The starting design is a 116-residue nanobody set against a largely helical face of a bacterial phosphoglycolate phosphatase, which it meets with all three CDR loops and part of its framework. All structures here are predicted, and every effect on binding is computed from their interfaces rather than measured.

Target sequence: MAITTVIFDLDGTITRPFLDFDVIRAEMGLSADAGPILEAMEHMSAEERIHAEQVLLKHENRAVDESILNDGTRRTLDALRRRGINIGILTRNKRENAQAVAKKHNLAFDAIVDRQDGPAKPDAFGVLRLCEIFAAKPSETLVVGDFLYDLLSAKAANATSVLLKNSEKTQKFAEYADFTITSLDEILHIIDNMDDNTERATDV

Starting nanobody: EVQLVESGGGLVQAGGSLRLFCAASGFISEYDPMAWLRQAPGKRREWVALIYGEDLRLYADSVKDRFTISRDNAKNTVSLQMNSLKPEDTAIYFCARIDSNGNVLWGQGTQVTVSS

Predicted structure:
Amino acid sequence: MAITTVIFDLDGTITRPFLDFDVIRAEMGLSADAGPILEAMEHMSAEERIHAEQVLLKHENRAVDESILNDGTRRTLDALRRRGINIGILTRNKRENAQAVAKKHNLAFDAIVDRQDGPAKPDAFGVLRLCEIFAAKPSETLVVGDFLYDLLSAKAANATSVLLKNSEKTQKFAEYADFTITSLDEILHIIDNMDDNTERATDV
Amino acid sequence: EVQLVESGGGLVQAGGSLRLFCAASGFISEYDPMAWLRQAPGKRREWVALIYGEDLRLYADSVKDRFTISRDNAKNTVSLQMNSLKPEDTAIYFCARIDSNGNVLWGQGTQVTVSS
Repeated sequence: MAITTVIFDLDGTITRPFLDFDVIRAEMGLSADAGPILEAMEHMSAEERIHAEQVLLKHENRAVDESILNDGTRRTLDALRRRGINIGILTRNKRENAQAVAKKHNLAFDAIVDRQDGPAKPDAFGVLRLCEIFAAKPSETLVVGDFLYDLLSAKAANATSVLLKNSEKTQKFAEYADFTITSLDEILHIIDNMDDNTERATDV
Repeated sequence: EVQLVESGGGLVQAGGSLRLFCAASGFISEYDPMAWLRQAPGKRREWVALIYGEDLRLYADSVKDRFTISRDNAKNTVSLQMNSLKPEDTAIYFCARIDSNGNVLWGQGTQVTVSS
């Protein structure tokens, strides 16, 4: 199957891991077992929500300010663009932070879906929305991320999942991924093999 | 410390059905994904089904339309209904919980054997 679109997570995928969700939960006054940050915030009182939003903003702003690209990010995005492959961002972060990362590191993204656009990962919404924007089928789409939610959102949308192993913590998700990589430029080999296998399968 | 215990495994003829259960010994957040994985002899462990929140249910292509994952929060259990079983479904089936940090809690597994 020919790949026409690659969807990347932002934090931990485009940029190296920075956010520490145990710290963020603690600063919000949440217990360790409160679950995902965004969902926990939905159950807060107005006063709790204001504090939690300030905590989250502080950590996300620092993540942008101190962002470093993952190995292979620039090479990979440049190569995808030369091939005419659409570059999407699907993030539980906000659009403004994705734009700020792009500006800081002189990158270009073709479309962004953030936490305000609709149901967050692991819901299929974001992948399907980007497919709609790019006029691409899920079967022509790779979803690249470093966390379980990226892989689940890909599966929910019937897209191909790629796990980036950027730390010891991410290795445990390999069983849920279609492909596992250690540097972003490895997706170029995945794309070539899928295109090549499709051509050879039609010849056999 | 929470523990997961699988049950319901056994021997069944091809075409038959089996229901697996996974019971947690303590609190499991409804926001923690719960999954079934399986490992056949000589093969890598593969995920089979996953449930997240109220309504998100995902299945491996090999079991889609034959297996159904369900969650009973009152009983603190997750189950896997397996219909139209094939010899290829023979494996040790594991229950897993994935917390909000991505840490995985594993059960010890239950054997399912499908005879032709």

Residues are numbered sequentially along each chain, not by an antibody scheme. In CDR2, L50 and L58 lie against the target helix bearing L152, while Y52 and L56 rest on target P122. CDR1 reaches target P36 and H43 through Y31, and CDR3 packs against target L148 and hydrogen-bonds to D22, R25 and K172. From the framework, W47 covers target K155 and Y176, and R45 and D61 form salt bridges with target E175 and K155, respectively. Each mutant is made from the best design so far, called the incumbent.

The first mutant carries S29N in CDR1, where the serine only grazes target D33. Predicted affinity increases, and the mutant becomes the incumbent. N29 hydrogen-bonds to the backbone of target D33 and A34, and binder F27 now packs against D33. The longer amide side chain probably reaches backbone groups that serine cannot.

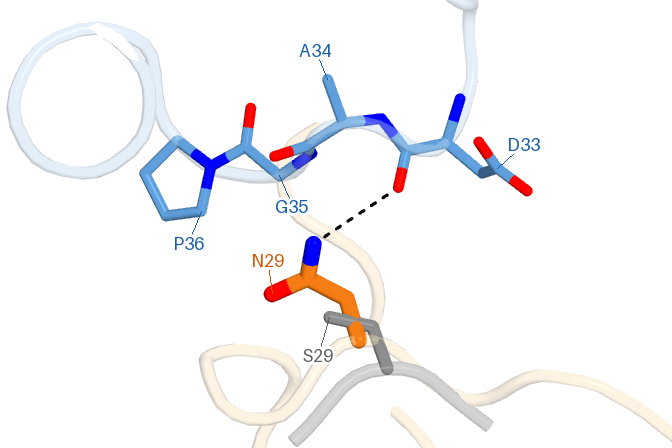
S29N beside target D33, A34, G35 and P36, with the old side chain gray, the new one orange and target residues blue. Throughout, dashed lines are the polar contacts of just the one model drawn; only those that persist from model to model count as bonds in the text.

A35L and Y52S are tried together. Binder A35 lightly touches target Y176, whereas Y52 hydrogen-bonds to target E39 and packs against P122 and Y149. The pair scores far below the incumbent. No reliable bound arrangement emerges, so contacts cannot show whether the lost ring, the added bulk at position 35 or both are responsible.

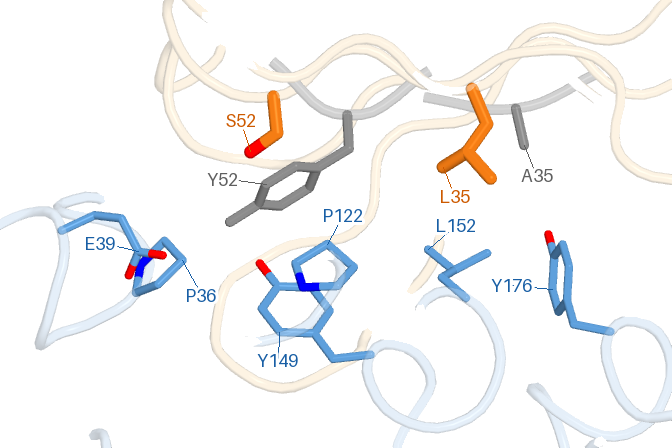
Y52S and A35L with target E39, P122, Y149 and Y176.

L58R puts arginine in place of a CDR2 leucine that lies against target L152, K155 and A156. This mutant is predicted to bind far worse. It cannot be placed on the target with confidence, but a positive charge would plausibly suit neither the nonpolar patch nor its lysine.

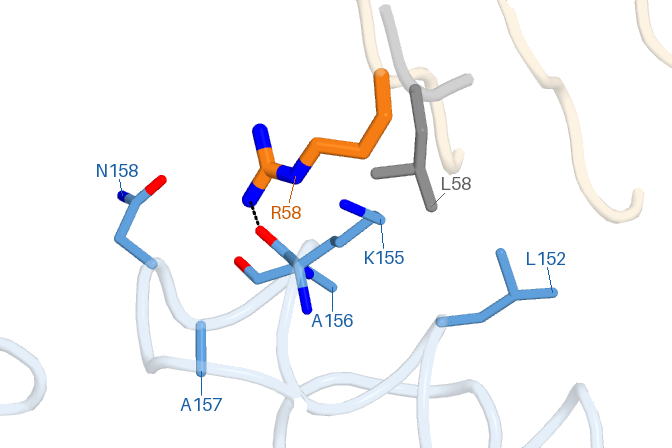
L58R with target L152, K155 and A156.

Another mutant combines A35L, at the faint contact with target Y176, with L58A, which shortens the leucine on target L152, K155 and A156. Predicted affinity decreases sharply, and the model settles on no dependable complex. Lost packing at position 58 is a reasonable suspect, although its effect cannot be separated from that of A35L.

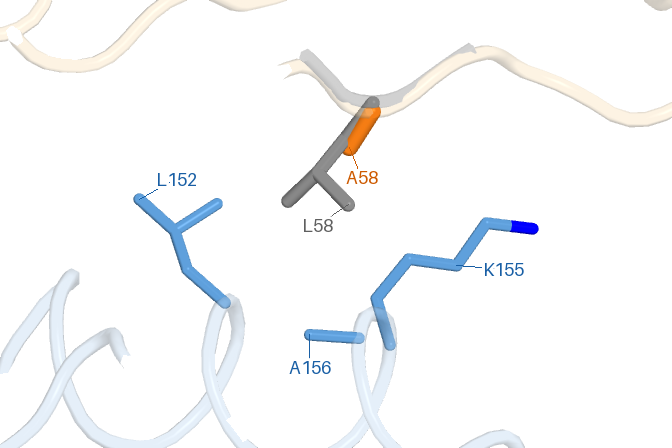
L58A laid onto the earlier design's pose, beside target L152, K155 and A156.

Y52L exchanges the tyrosine that contacts target E39, P122 and Y149 for an aliphatic residue. The result is a score far below the incumbent's, again without a trustworthy pose. Hydrophobic character alone seems insufficient here: the site may need a broad ring, a hydrogen-bond donor or both.

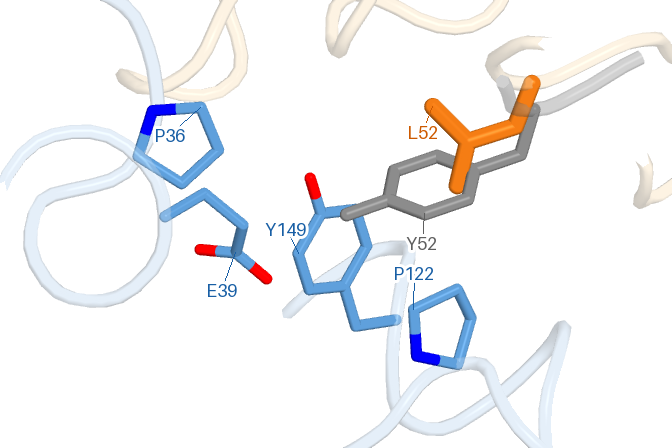
Y52L among target P36, E39, P122 and Y149.

In CDR3, V104E replaces a valine that packs against target K172. Predicted affinity increases greatly, and V104E joins S29N in the incumbent. The glutamate still packs against K172, while binder P33 gains a contact with target Y149. A negative charge near the lysine may help, but no salt bridge appears, and the contacts explain the size of the gain only in part.

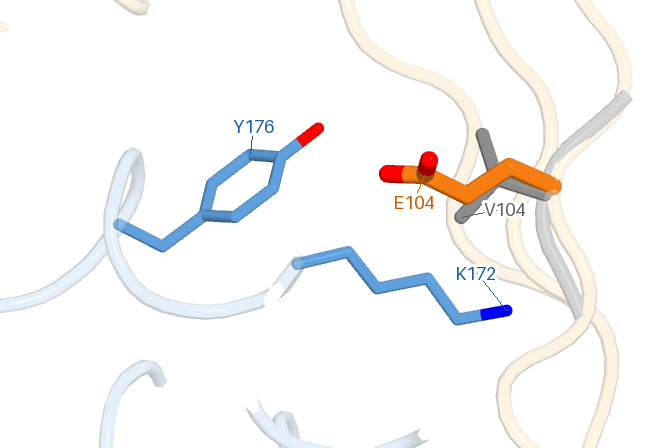
V104E beside target K172 and Y176.

N29L substitutes a similarly sized hydrocarbon for the amide bonded to the backbone of target D33 and A34. The mutant scores far below the incumbent. Leucine finds no lasting contact, binder F27 leaves target D33, and binder Y31 leaves target P36 and E39. The hydrogen bonds from position 29 thus appear to hold a whole stretch of CDR1 in place.

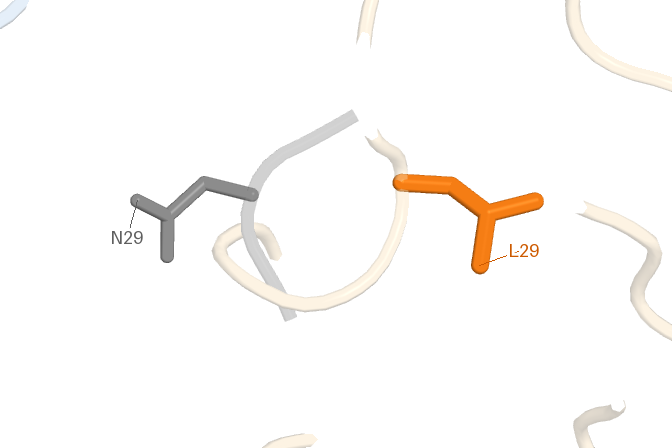
N29L with the old binder laid onto the new pose, where no target residue is near enough to be drawn.

N103E introduces an acid where the binder's asparagine just brushes target K169 and K172. Predicted affinity is essentially unchanged, and the incumbent stays. E103 does form a salt bridge with K172, but the cost of drawing two charges out of water may cancel their attraction.

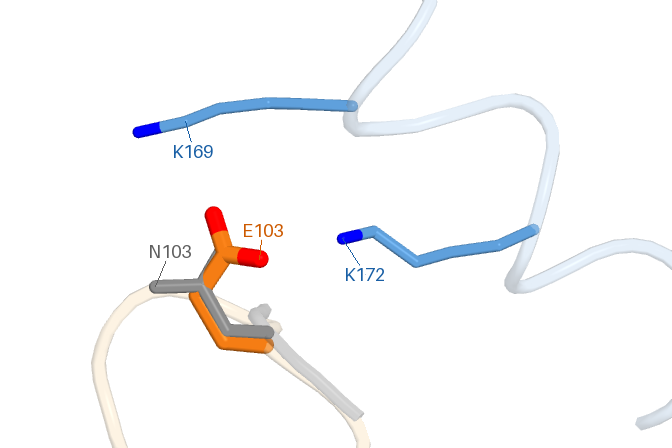
N103E next to target K169 and K172.

Y31P places proline in CDR1, at a tyrosine resting on target P36 and E39. The mutant is predicted to bind much worse. Proline touches the same two residues, yet binder F27 loses target D33, and binder N29 loses its bond to target A34. Proline's constrained backbone probably distorts the loop and displaces these neighbours.

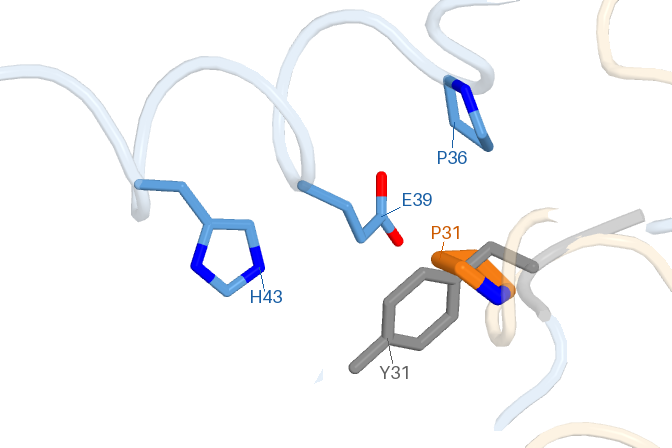
Y31P with target P36, E39 and H43.

L58V and N101Y are made together. L58 covers target L152, K155 and A156, and N101 hydrogen-bonds to target D22 and R25 and, through its own backbone, to K169. A large decrease in predicted affinity follows. Valine no longer reaches L152, and binder P33 loses target Y149. Tyrosine keeps the K169 bond, packs against target A32 and bonds to its backbone, but merely rests on D22 and R25. Either the reduced leucine patch or the lost polar bonds could account for the decrease.

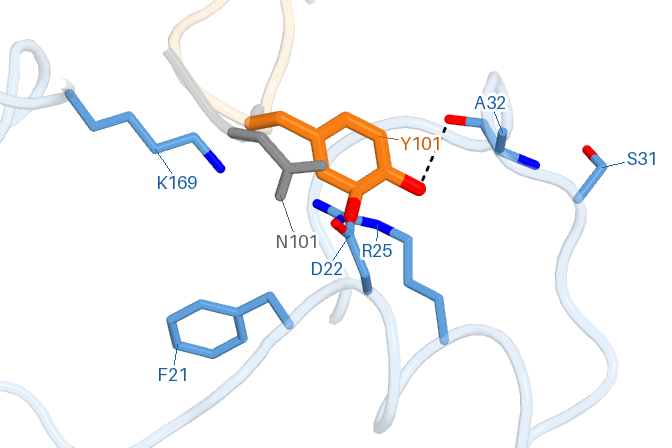
N101Y among target D22, R25, A32 and K169.

L58P changes only the leucine lying on target L152, K155 and A156. It scores far below the incumbent. Proline makes just glancing contact with L152 and K155, so it probably leaves the patch uncovered, and it may also disturb the binder's strand.

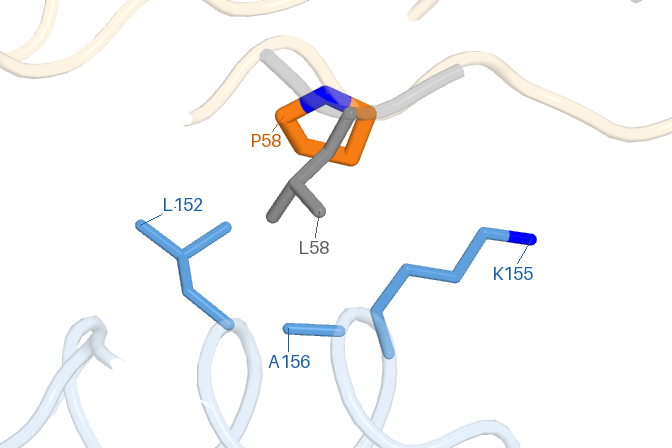
L58P facing target L152, K155 and A156.

L50F enlarges a CDR2 residue that packs against target L152 and Y176. The mutant scores about level with the incumbent and is not kept. Phenylalanine retains both contacts and adds target L148; binder L37 also reaches Y176, and the backbone of binder Y31 bonds to target Y149. The site seems to have room for a ring, though the contacts do not explain why these additions bring no gain.

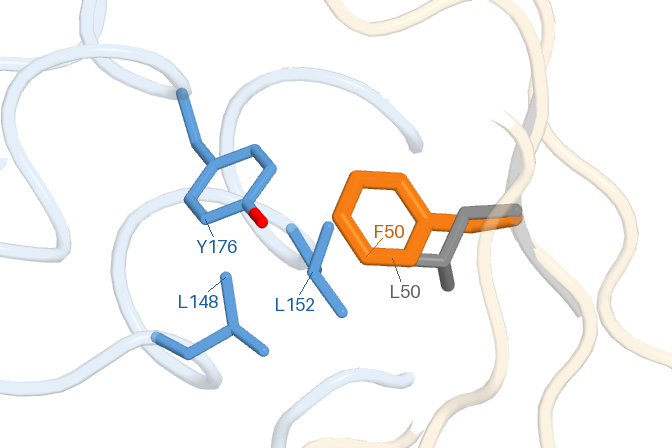
L50F with target L148, L152 and Y176.

N29R and L50V together alter the asparagine bonded to target D33 and A34 and the leucine on target L152 and Y176. The pair is predicted to bind worse. Arginine lies along target D33, A34 and G35 but keeps only the backbone bond to D33, and binder F27 loses its contact there. Valine retains both of leucine's partners. The visible changes point toward position 29, although the smaller residue at 50 may contribute.

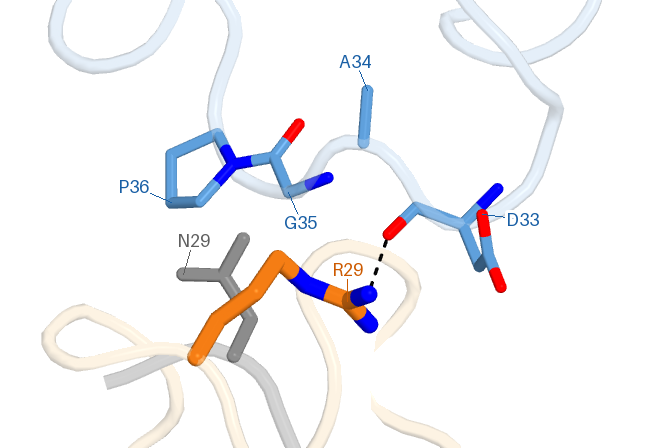
N29R beside target D33, A34, G35 and P36.

S100A removes the hydroxyl from a CDR3 serine that hydrogen-bonds to target R25 and sits against G35 and P36. Predicted affinity holds about steady, and the serine is retained. Alanine preserves the packing without the bond, suggesting that a close fit matters more here than the hydroxyl.

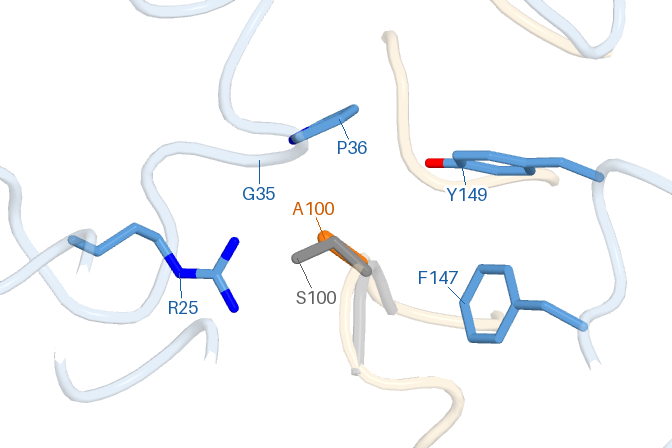
S100A with target R25, G35 and P36.

L56N puts a polar amide where a CDR2 leucine rests on target P122. Predicted affinity decreases. Asparagine makes no persistent contact, and binder Y52 loses its packing against target Y149. The target's proline ring probably favors a nonpolar partner.

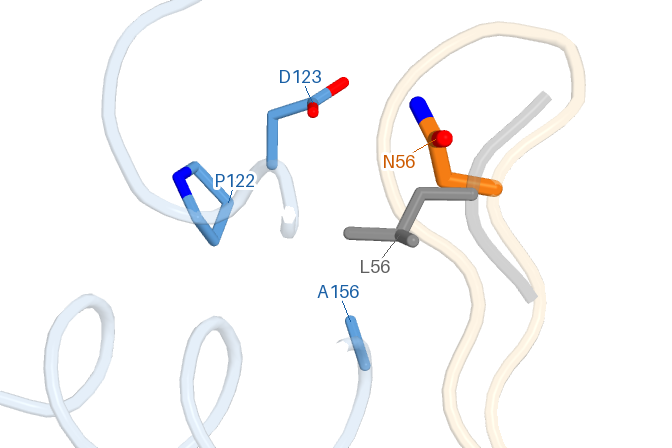
L56N near target P122, D123 and A156.

L56Y offers target P122 an aromatic ring in place of the same leucine. This mutant scores far below the incumbent. Tyrosine packs against target P122 and D123 and bonds to the P122 backbone, but binder L50 loses target Y176. Accommodating the larger side chain may shift the nanobody at the expense of packing elsewhere.

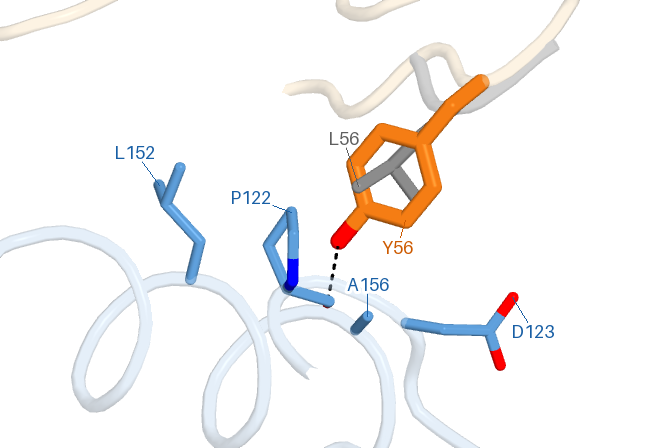
L56Y with target P122, D123, L152 and A156.

G102A adds a methyl group to a CDR3 glycine whose backbone hydrogen-bonds to target K172. The mutant is predicted to bind about as well as the incumbent, which remains in place. Alanine keeps the bond and touches target K169 and F173; this modest packing may be too small to matter, or offset by backbone strain.

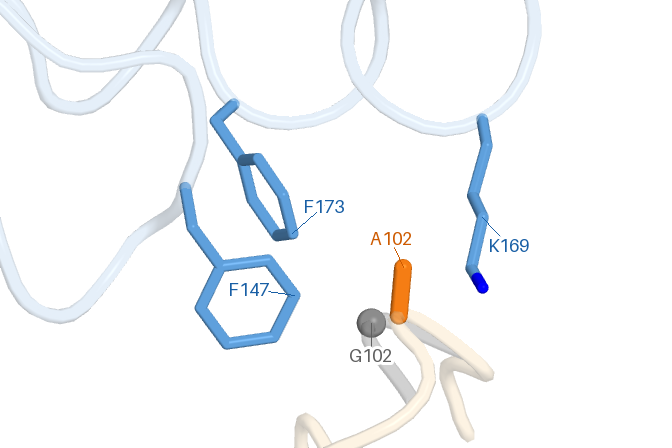
G102A beside target F147, K169 and F173.

P33V and Y52W are combined. Binder P33 packs against target L148, Y149 and L152, and Y52 bonds to target E39 while resting on P122 and Y149. The pair scores above the incumbent and replaces it. Valine touches only L148. Tryptophan packs against E39, P122 and Y149 and hydrogen-bonds to Y149, as the backbone of binder Y31 now does too. The indole plausibly supplies a broader surface while keeping a donor, and valine may let CDR1 adjust, but neither substitution is tested alone.

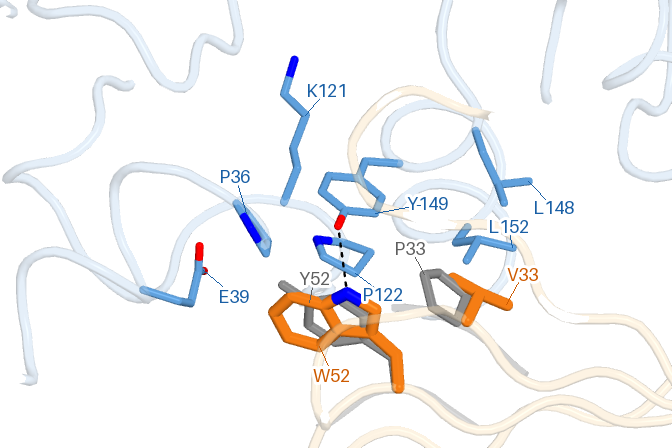
Y52W and P33V among target E39, P122, L148, Y149 and L152.

The best design overall carries S29N, P33V, Y52W and V104E. Its interface is modelled with confidence, and it is predicted to bind far better than the starting nanobody.

Final sequence: EVQLVESGGGLVQAGGSLRLFCAASGFINEYDVMAWLRQAPGKRREWVALIWGEDLRLYADSVKDRFTISRDNAKNTVSLQMNSLKPEDTAIYFCARIDSNGNELWGQGTQVTVSS

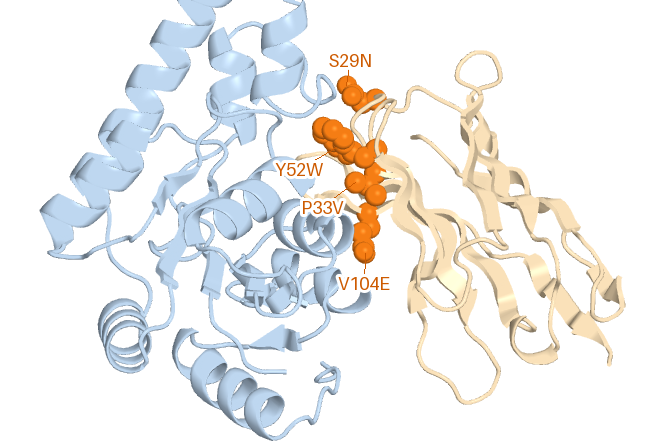
The whole final complex, with the target pale blue, the binder pale orange and the side chains that differ from the start as orange spheres.

Against this target, the predictions favor a well-fitted nonpolar centre with polar anchors around it. Binder position 58 does best with leucine over target L152, K155 and A156, and position 56 with leucine on target P122. Position 52 favors a large aromatic residue able to donate a hydrogen bond near target E39 and Y149, with tryptophan preferred when accompanied by valine at 33. Asparagine at 29 fastens CDR1 to the backbone of target D33 and A34, and glutamate at 104 is strongly preferred to valine beside target K172, even though the like charge of target E175 lies close in the final model. The best design also keeps the hydrogen bonds of binder N101 and the framework contacts of W47, R45 and D61, whose separate contributions are untested.

The predictions argue against proline at binder positions 31 or 58, arginine at 58, leucine at 29 or 52, and asparagine or tyrosine at 56. They tolerate phenylalanine at 50, alanine at 100 or 102 and glutamate at 103, without clear benefit. An added contact is therefore no assurance of higher predicted affinity, and the favored substitutions leave both the CDR1 anchor and the CDR2 packing intact.